# Side-chain edits in a nanobody against a VCBS repeat-containing protein

The target was a VCBS repeat-containing protein from Hymenobacteraceae, or possibly one domain of it.

Target sequence: MLCIALALTGCCPKPLLFKTPTLDQLPNVLLPAFEQNDLETEYTLNPNLNPFYLSGNFDGDGSTDYAVFLQSKRSQKPAIAFVLGAVPTNPILMGEGEWPALKAFNKIAFWKATSHFPAGAGTVLPGIKGGGIVLELNQPDEVRWIFWDGRNWQCVNPE

Starting nanobody: QVQLQESGGGLVQAGGSLRLSCAASGYTGIFDMMAWYRQAPGKEREFVAAINDIGSTNYADSVKGRFTISRDNAKNTVYLQMNSLKPEDTAVYYCAASGEIGGRRKAYWGQGTQVTVSS

The predicted pose of the binder on its target:
């Protein structure tokens, strides 16, 4: 009732604009990753990046892989779940502080999947298996690249 | 040479609204990102909102639901609609834009426009 009345006046941010996504908005292949690992007990889907999940061929094997933006219920800190399509029940969680090149995830303004990284002054991408993710930070001259190297998810400053 | 010019700042009562504009000149492409930052006296410049070349947006938590960023690529202009303004929104607001030139990412900044919200 109250939100409906405020929406008619145009001054209330509606829950629909900032509603936390639910698991049924994810591709069905991701549901076992969340259910079998109890991710919902510790995390919520995080709409602070749009889109809140990415898909691509990150390990080069032709199956679709995913990255999902999350928020910890306990700490309120953002995290990323990576799911390789070949092992969809084994998500890899990446939290803040684990990458030297990117310590705080609230600095990410945008992200996008890419099948290849832009040509440019060269950061070596050792062991890269497929495409990756480009992060644009809320420091407007900064980007980061995320890629799978066959063992770990790496994040580098390409400059 | 790329130049960014903000306009639309001023004095407004708490609860009021204000619309900022920032026009870029001297850039022939579409910026990857256009954004607003603000700096209150004695504080560091902080991120407010950004919009990318395909229209996706990102907001600081402190302004979500009250501020709306938009852009007009034909005019190389970014806007910030600020509603439900609070005294703590008082700051100089800066426009920024970034894109690649010659394979390097570069950022450009405007001079800033004062926004003052009285109680």
């Amino acid at each position: 009732m109250l939100c409906i009345a405020l929406a008619l006046t145009g001054c209330c941010p509606k829950p629909l604009l900032f509603k936390t996504p639910t698991l049924d908005q994810l591709p069905n292949v991701l549901l076992p990753a969340f259910e079998q690992n109890d991710l919902e007990t510790e995390y919520t889907l995080n709409p602070n990046l749009n889109p809140f999940y990415l898909s691509g061929n990150f390990d080069g094997d032709g199956s679709t892989d995913y990255a999902v933006f999350l928020q910890s219920k306990r700490s309120q800190k953002p995290a990323i779940a990576f799911v390789l399509g070949a092992v969809p029940t084994n998500p890899i969680l990446m939290g803040e502080g684990e990458w030297p090149a990117l310590k705080a995830f609230n600095k990410i303004a945008f992200w996008k999947a890419t099948s290849h990284f832009p040509a440019g002054a060269g950061t070596v991408l050792p062991g890269i298996k497929g495409g990756g993710i480009v992060l644009e930070l809320n420091q407007p001259d900064e980007v980061r690249w995320i890629f799978w190297d066959g063992r770990n998810w790496q994040c580098v400053n390409p400059e | 040479q790329v130049q960014l010019q903000e306009s639309g700042g001023g004095l407004v009562q708490a609860g009021g609204s204000l619309r900022l504009s920032c026009a870029a000149s001297g850039y022939t492409g579409i910026f990857d990102m256009m954004a607003w930052y603000r700096q209150a006296p004695g504080k560091e410049r902080e991120f407010v909102a950004a919009i990318n070349d395909i229209g996706s947006t990102n907001y600081a938590d402190s302004v979500k639901g009250r501020f709306t960023i938009s852009r007009d690529n034909a005019k190389n202009t970014v806007y910030l609609q600020m509603n439900s303004l609070k005294p703590e929104d008082t700051a100089v607001y800066y426009c920024a834009a970034s894109g690649e030139i010659g394979g390097r990412r570069k950022a450009y900044w405007g001079q800033g426009t004062q926004v003052t919200v009285s109680s």

The site centered on two nonpolar target residues, Phe110 in a strand and Pro140 in a loop. The nanobody's CDR2 gathered around Phe110, its CDR3 and framework surrounded Pro140, and its CDR1 residue Met33 touched both. Nanobody Arg105 formed a salt bridge with target Glu136.

All structures and binding effects described here were predicted, not measured. Numbering is sequential along each chain and follows no antibody scheme. Each nanobody mutant was ranked against the reference, meaning the best design up to that point.

## Thr57 to Glu

Glutamate at CDR2 position 57 was strongly disfavored by the calculation. Thr57 had only grazed target Phe110, and the mutant could not be placed reliably on the target. So slight a contact does not explain so large a loss.

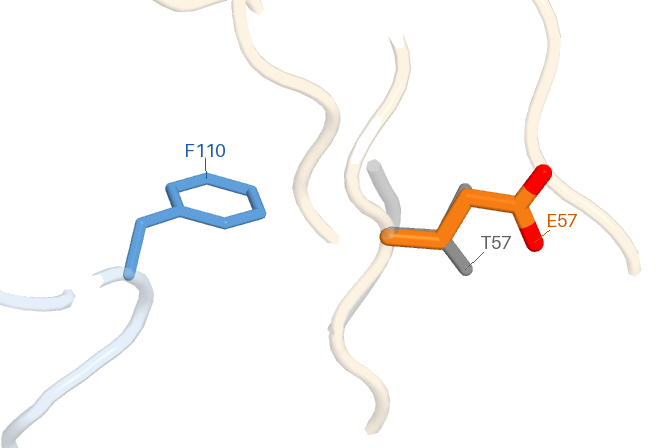
Thr57 to Glu overlaid on the reference pose near target Phe110, with the old side chain gray, the new one orange and the target blue. Dashes in these pictures mark polar contacts in a single prediction; the description keeps to bonds found in a majority of the models.

## Ser98 to Tyr and Ala107 to Val

The CDR3 mutant carrying Tyr98 and Val107 underperformed badly in silico. Both original residues had rested against target Pro140, with Ser98 also hydrogen-bonding to its backbone. No dependable pose emerged, perhaps because one or both larger side chains crowded this loop.

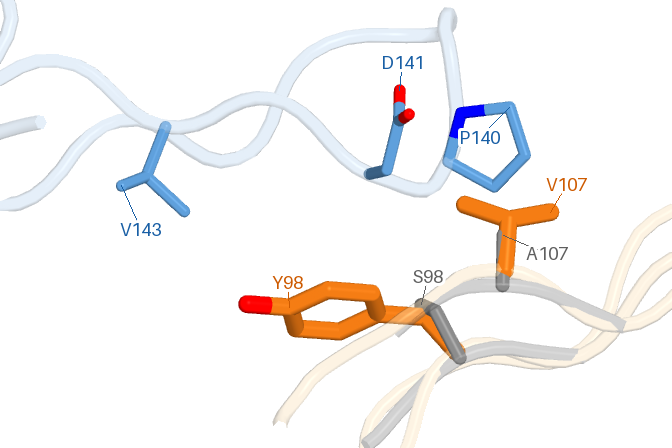
Ser98 to Tyr and Ala107 to Val overlaid on the reference pose beside target Pro140 and Asp141.

## Ser98 to Val

Valine at position 98 outperformed serine in silico, and this mutant became the reference. It gave up the backbone hydrogen bond but stayed against target Pro140, whose nonpolar ring may suit a compact hydrocarbon side chain. A close approach between two negative charges, nanobody Asp32 and target Glu136, also disappeared, which may have helped.

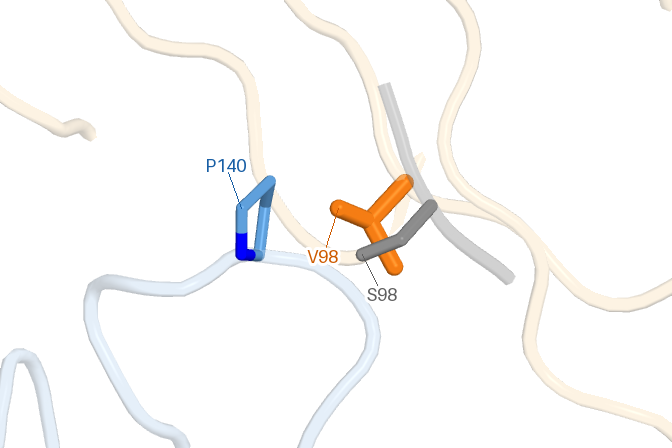
Ser98 to Val beside target Pro140.

## Met33 to Tyr and Ala50 to Val

The calculation heavily disfavored Tyr33 in CDR1 combined with Val50 in CDR2. Flexible Met33 had spanned target Phe110 and Pro140, while Ala50 lay against Phe110. The mutant's placement was uncertain, but a rigid ring or an added branch may have been hard to accommodate.

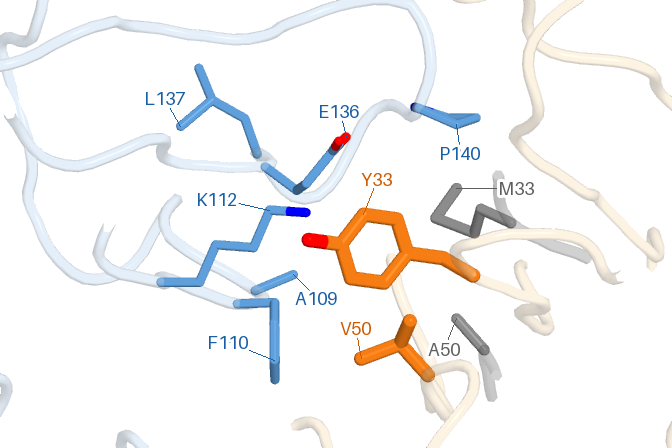
Met33 to Tyr and Ala50 to Val near target Phe110, Glu136 and Pro140.

## Ile51 to Val and Val98 to Ile

With Val51 in CDR2 and Ile98 in CDR3, the nanobody underperformed in silico. Position 51 still brushed target Phe110 and position 98 still met target Pro140, but nanobody Ala107 lost its contact with that proline. The extra carbon of Ile98 may have displaced it, although neither edit was tested alone.

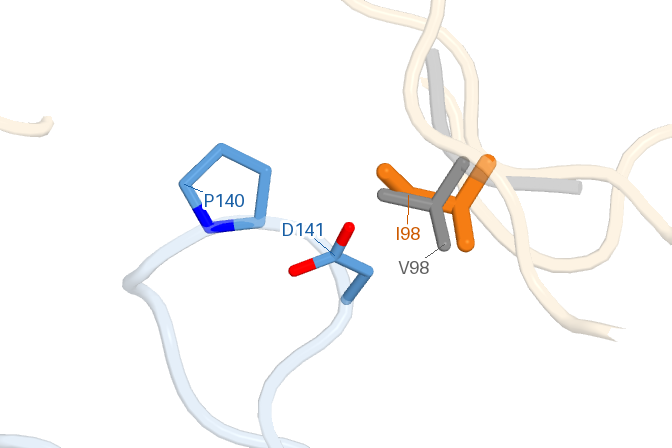
Val98 to Ile beside target Pro140 and Asp141.

## Asn52 to Tyr and Ser56 to His

Introducing Tyr52 and His56 into CDR2 was sharply disfavored by the calculation. The small polar originals had both lain against target Phe110. Aromatic rings can stack on phenylalanine if they have room, and the lack of a credible pose suggested that at least one did not fit.

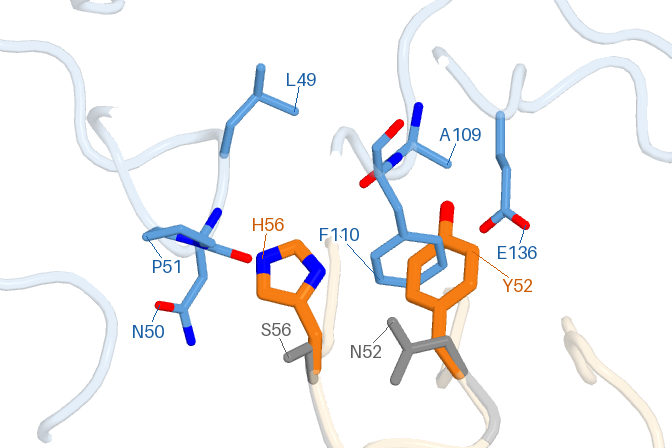
Asn52 to Tyr and Ser56 to His overlaid on the reference pose near target Asn50 and Phe110.

## Asn58 to Ile and Ala107 to Arg

The mutant with Ile58 in CDR2 and Arg107 in CDR3 underperformed by a wide margin in silico. Asn58 had hydrogen-bonded to the target backbone at Asn48 and Ala109, which an isoleucine side chain cannot do. Arginine added bulk and charge where alanine had fitted against target Pro140 and Asp141. Either edit could explain why no reliable complex was predicted.

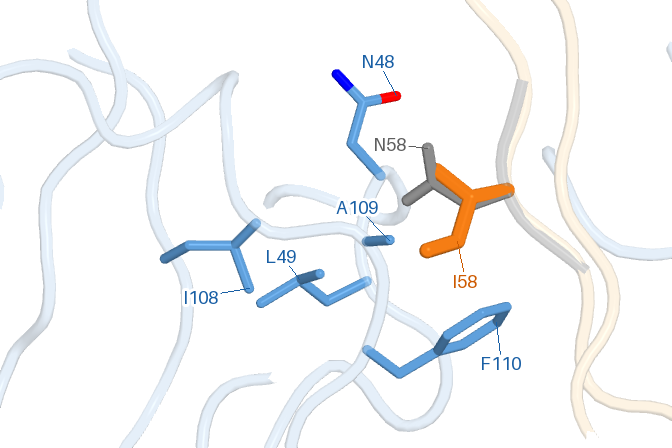
Asn58 to Ile overlaid on the reference pose near target Asn48, Ala109 and Phe110.

## Ile51 to Lys and Asn52 to Phe

Lys51 and Phe52, neighbors in CDR2, were together strongly disfavored by the calculation. Ile51 had scarcely reached target Phe110, whereas Asn52 sat against it, and the mutant had no well-defined pose. Position 51 usually faces the nanobody core, so a buried charge was as plausible a cause as crowding by the new ring.

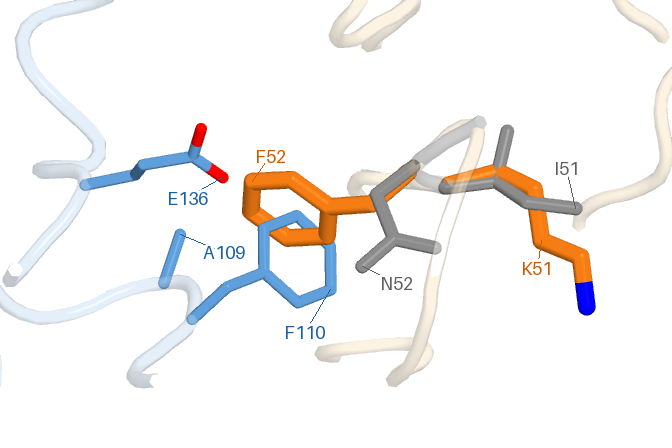
Ile51 to Lys and Asn52 to Phe overlaid on the reference pose near target Phe110.

## Ser56 to Val and Arg105 to His

Pairing Val56 in CDR2 with His105 in CDR3 gave a mutant that greatly underperformed in silico. Ser56 had touched target Phe110, while Arg105 had bonded to target Glu136 and the Pro140 backbone. The new contacts could not be established, but histidine, shorter and mostly neutral, would probably not sustain the salt bridge.

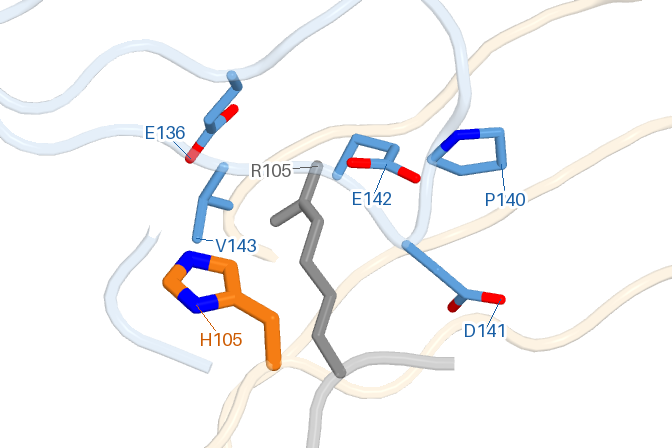
Arg105 to His near target Glu136, Pro140 and Val143.

## Ser56 to Ile and Glu100 to Asp

The calculation favored Ile56 in CDR2 with Asp100 in CDR3, and both joined Val98 in the reference. Isoleucine kept the contact with target Phe110 and also reached target Asn50, whereas position 100 had no consistent partner before or after. Broader packing was thus the likelier explanation, though it was not isolated. The gain came even as nanobody Asp32 again approached target Glu136.

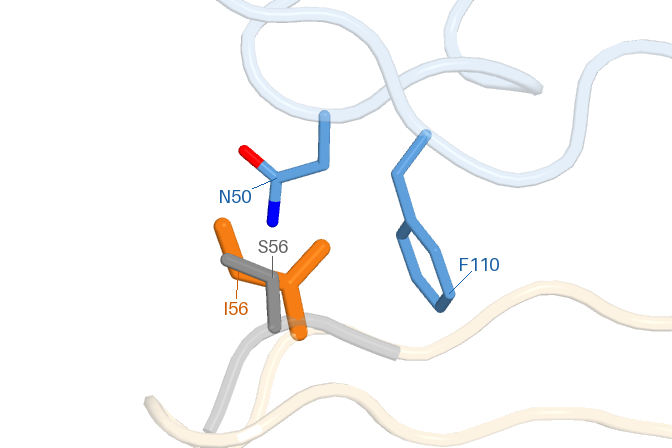
Ser56 to Ile beside target Asn50 and Phe110.

## Ala50 to Lys and Ile51 to Val

In silico, the CDR2 mutant bearing Lys50 and Val51 underperformed severely. It gave no trustworthy pose. Val51 had appeared earlier in a mutant that kept its pose, so suspicion fell on lysine, a long, charged residue where a methyl group had met target Phe110.

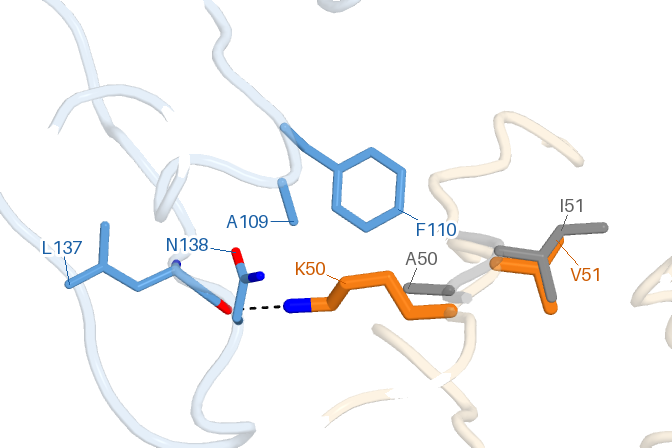
Ala50 to Lys and Ile51 to Val near target Phe110 and Asn138.

## Asn58 to Lys and Val98 to Ser

Lys58, together with a return to Ser98, outperformed the reference in silico, and both edits were carried forward. Lysine kept the hydrogen bond to the target backbone at Asn48 and still lay along Ala109 and Phe110, but lost the bonds to Ile108 and Ala109. Ser98 regained its hydrogen bond to the target Pro140 backbone as nanobody Arg105 lost its own.

Elsewhere in CDR3, Ala96 now touched target Pro140, and Arg104 formed a salt bridge with target Glu159. Since valine had earlier been preferred at position 98, the gain may have come from lysine or from the combination.

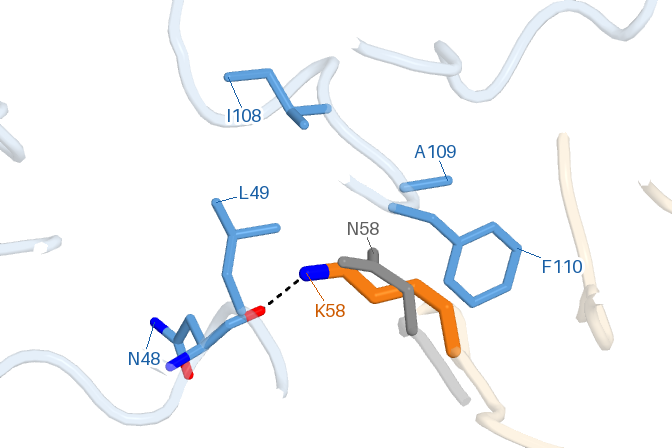
Asn58 to Lys near target Asn48, Ala109 and Phe110.

## Ala50 to Leu and Arg105 to Ser

Leu50 in CDR2 with Ser105 in CDR3 was heavily disfavored by the calculation. One edit enlarged a side chain next to target Phe110, and the other removed the charge paired with target Glu136. The predicted placement was unreliable, and this mutant could not separate the two effects.

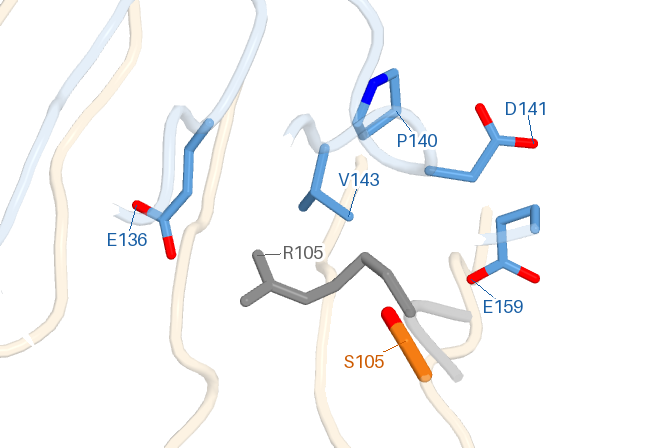
Arg105 to Ser overlaid on the reference pose near target Glu136 and Asp141.

## Arg105 to Ser

On its own, Ser105 greatly underperformed in silico. Arginine had supplied the salt bridge to target Glu136 and had lain along Asp141 and Val143. Serine offers neither that charge nor that reach, which probably explains the absence of a convincing pose. This edit was enough to account for the preceding loss, leaving the effect of Leu50 unknown.

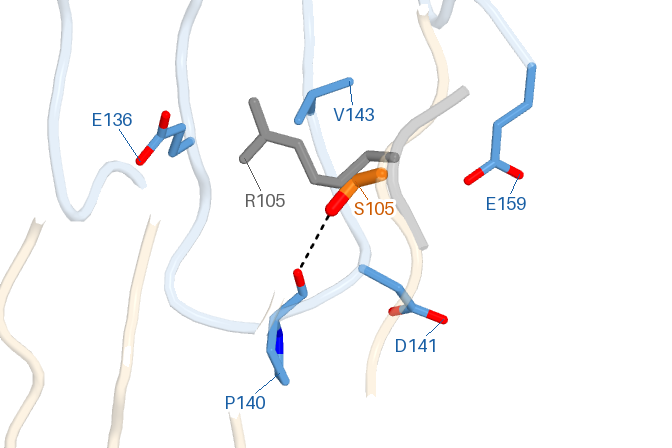
Arg105 to Ser near target Glu136, Asp141 and Val143.

## Met33 to Phe and Ala107 to Phe

The calculation disfavored the mutant with phenylalanine at both 33 and 107. Phe107 kept alanine's contacts, but Phe33 met target Glu136 instead of Phe110 and Pro140. Nanobody Ala96 and Ser98 also lost their hold on Pro140. A new salt bridge from nanobody Arg105 to target Asp141 apparently did not repay the lost packing.

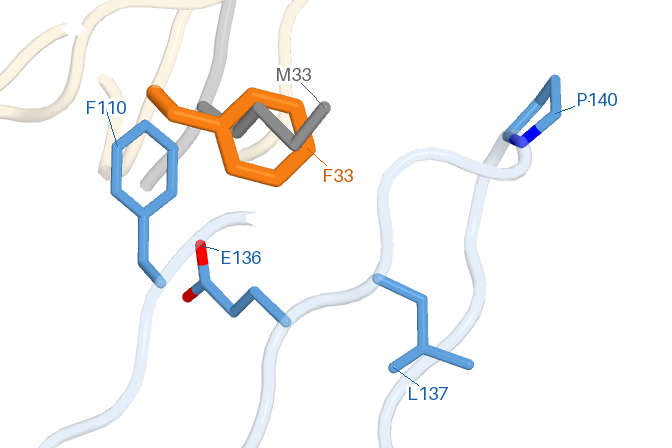
Met33 to Phe near target Phe110, Glu136 and Pro140.

## Gly103 to Val and Arg104 to Lys

The CDR3 mutant with Val103 and Lys104 roughly matched the reference in silico and was not adopted. Glycine had skimmed target Pro118, whereas valine rested on target Trp145. Lysine still touched target Glu159 but lacked arginine's salt bridge. The two changes may have offset each other, or both may have mattered little.

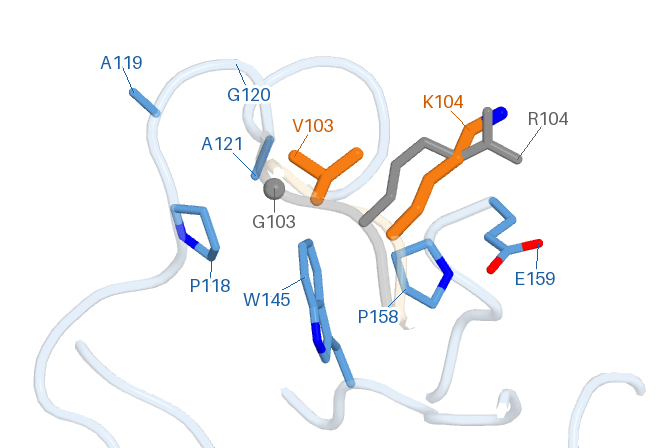
Gly103 to Val and Arg104 to Lys near target Pro118, Trp145 and Glu159.

## Ile51 to Arg and Ser98 to Met

Combining Arg51 with Met98 was strongly disfavored by the calculation. Arg51, like isoleucine, hardly touched target Phe110. Met98 lay against target Asp141 instead of Pro140, without serine's hydrogen bond. Packing was also lost between nanobody Ala96 and target Pro140, and between nanobody Arg104 and target Glu159. Methionine may have shifted CDR3, although arginine could also have disturbed the nanobody core.

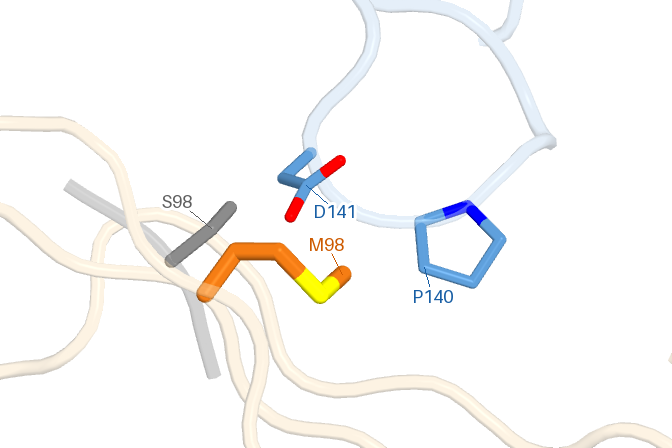
Ser98 to Met beside target Pro140 and Asp141.

## Ala96 to Arg

Arginine at CDR3 position 96 underperformed markedly in silico. Alanine had fitted against target Pro140, and the mutant could not be positioned with confidence. The space beside the proline was probably too tight for a long, charged side chain.

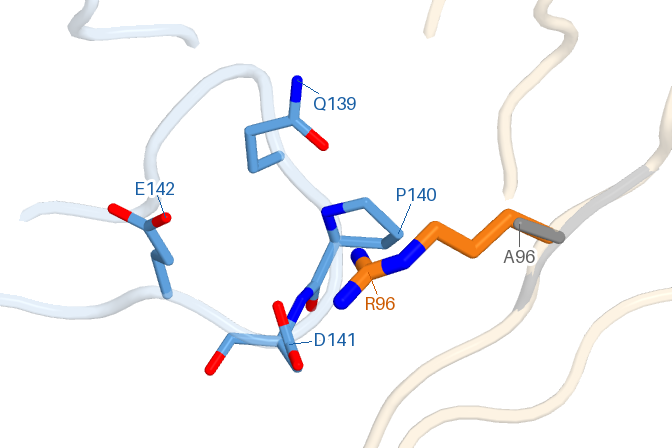
Ala96 to Arg overlaid on the reference pose near target Pro140 and Asp141.

## The resulting design

The best design overall was the reference established by Asn58 to Lys and Val98 to Ser. It far outperformed the start in silico, and its interface was predicted with confidence. Its net edits were Ser56 to Ile, Asn58 to Lys and Glu100 to Asp.

Final nanobody: QVQLQESGGGLVQAGGSLRLSCAASGYTGIFDMMAWYRQAPGKEREFVAAINDIGITKYADSVKGRFTISRDNAKNTVYLQMNSLKPEDTAVYYCAASGDIGGRRKAYWGQGTQVTVSS

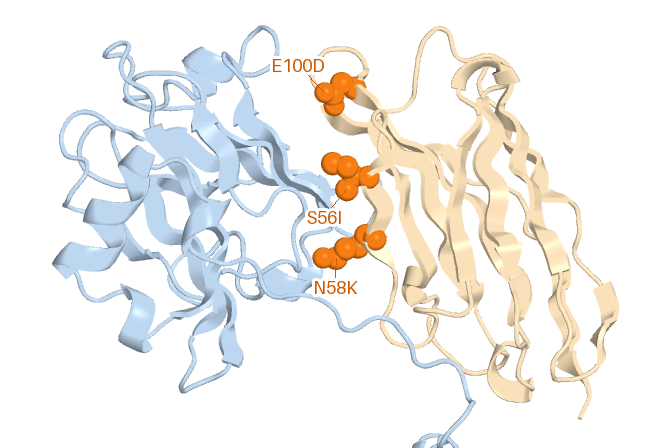
The final complex, with the target pale blue, the nanobody pale orange and side chains that differ from the start as orange spheres.

## What this target wants from a binder

The predictions favor a close fit around target Phe110 and Pro140. At Phe110, the preferred nanobody has compact Ala50 and Asn52, hydrophobic Ile56, and Lys58, which also hydrogen-bonds to the target backbone. Flexible Met33 links the two patches. At Pro140, the predictions favor alanine at nanobody positions 96 and 107 and serine or valine at 98, with framework Tyr37, Phe47 and Trp109 supporting the same target loop.

They also favor a long, positively charged side chain at nanobody position 105, where arginine pairs with target Glu136. The salt bridge from nanobody Arg104 appears more negotiable.

The clearest edits to avoid, each disfavored alone, are Arg105 to Ser, Ala96 to Arg and Thr57 to Glu. Paired edits argue less directly against aromatic rings at 33 and 52, positive charge at 51, and bulky residues at 50, 98 and 107.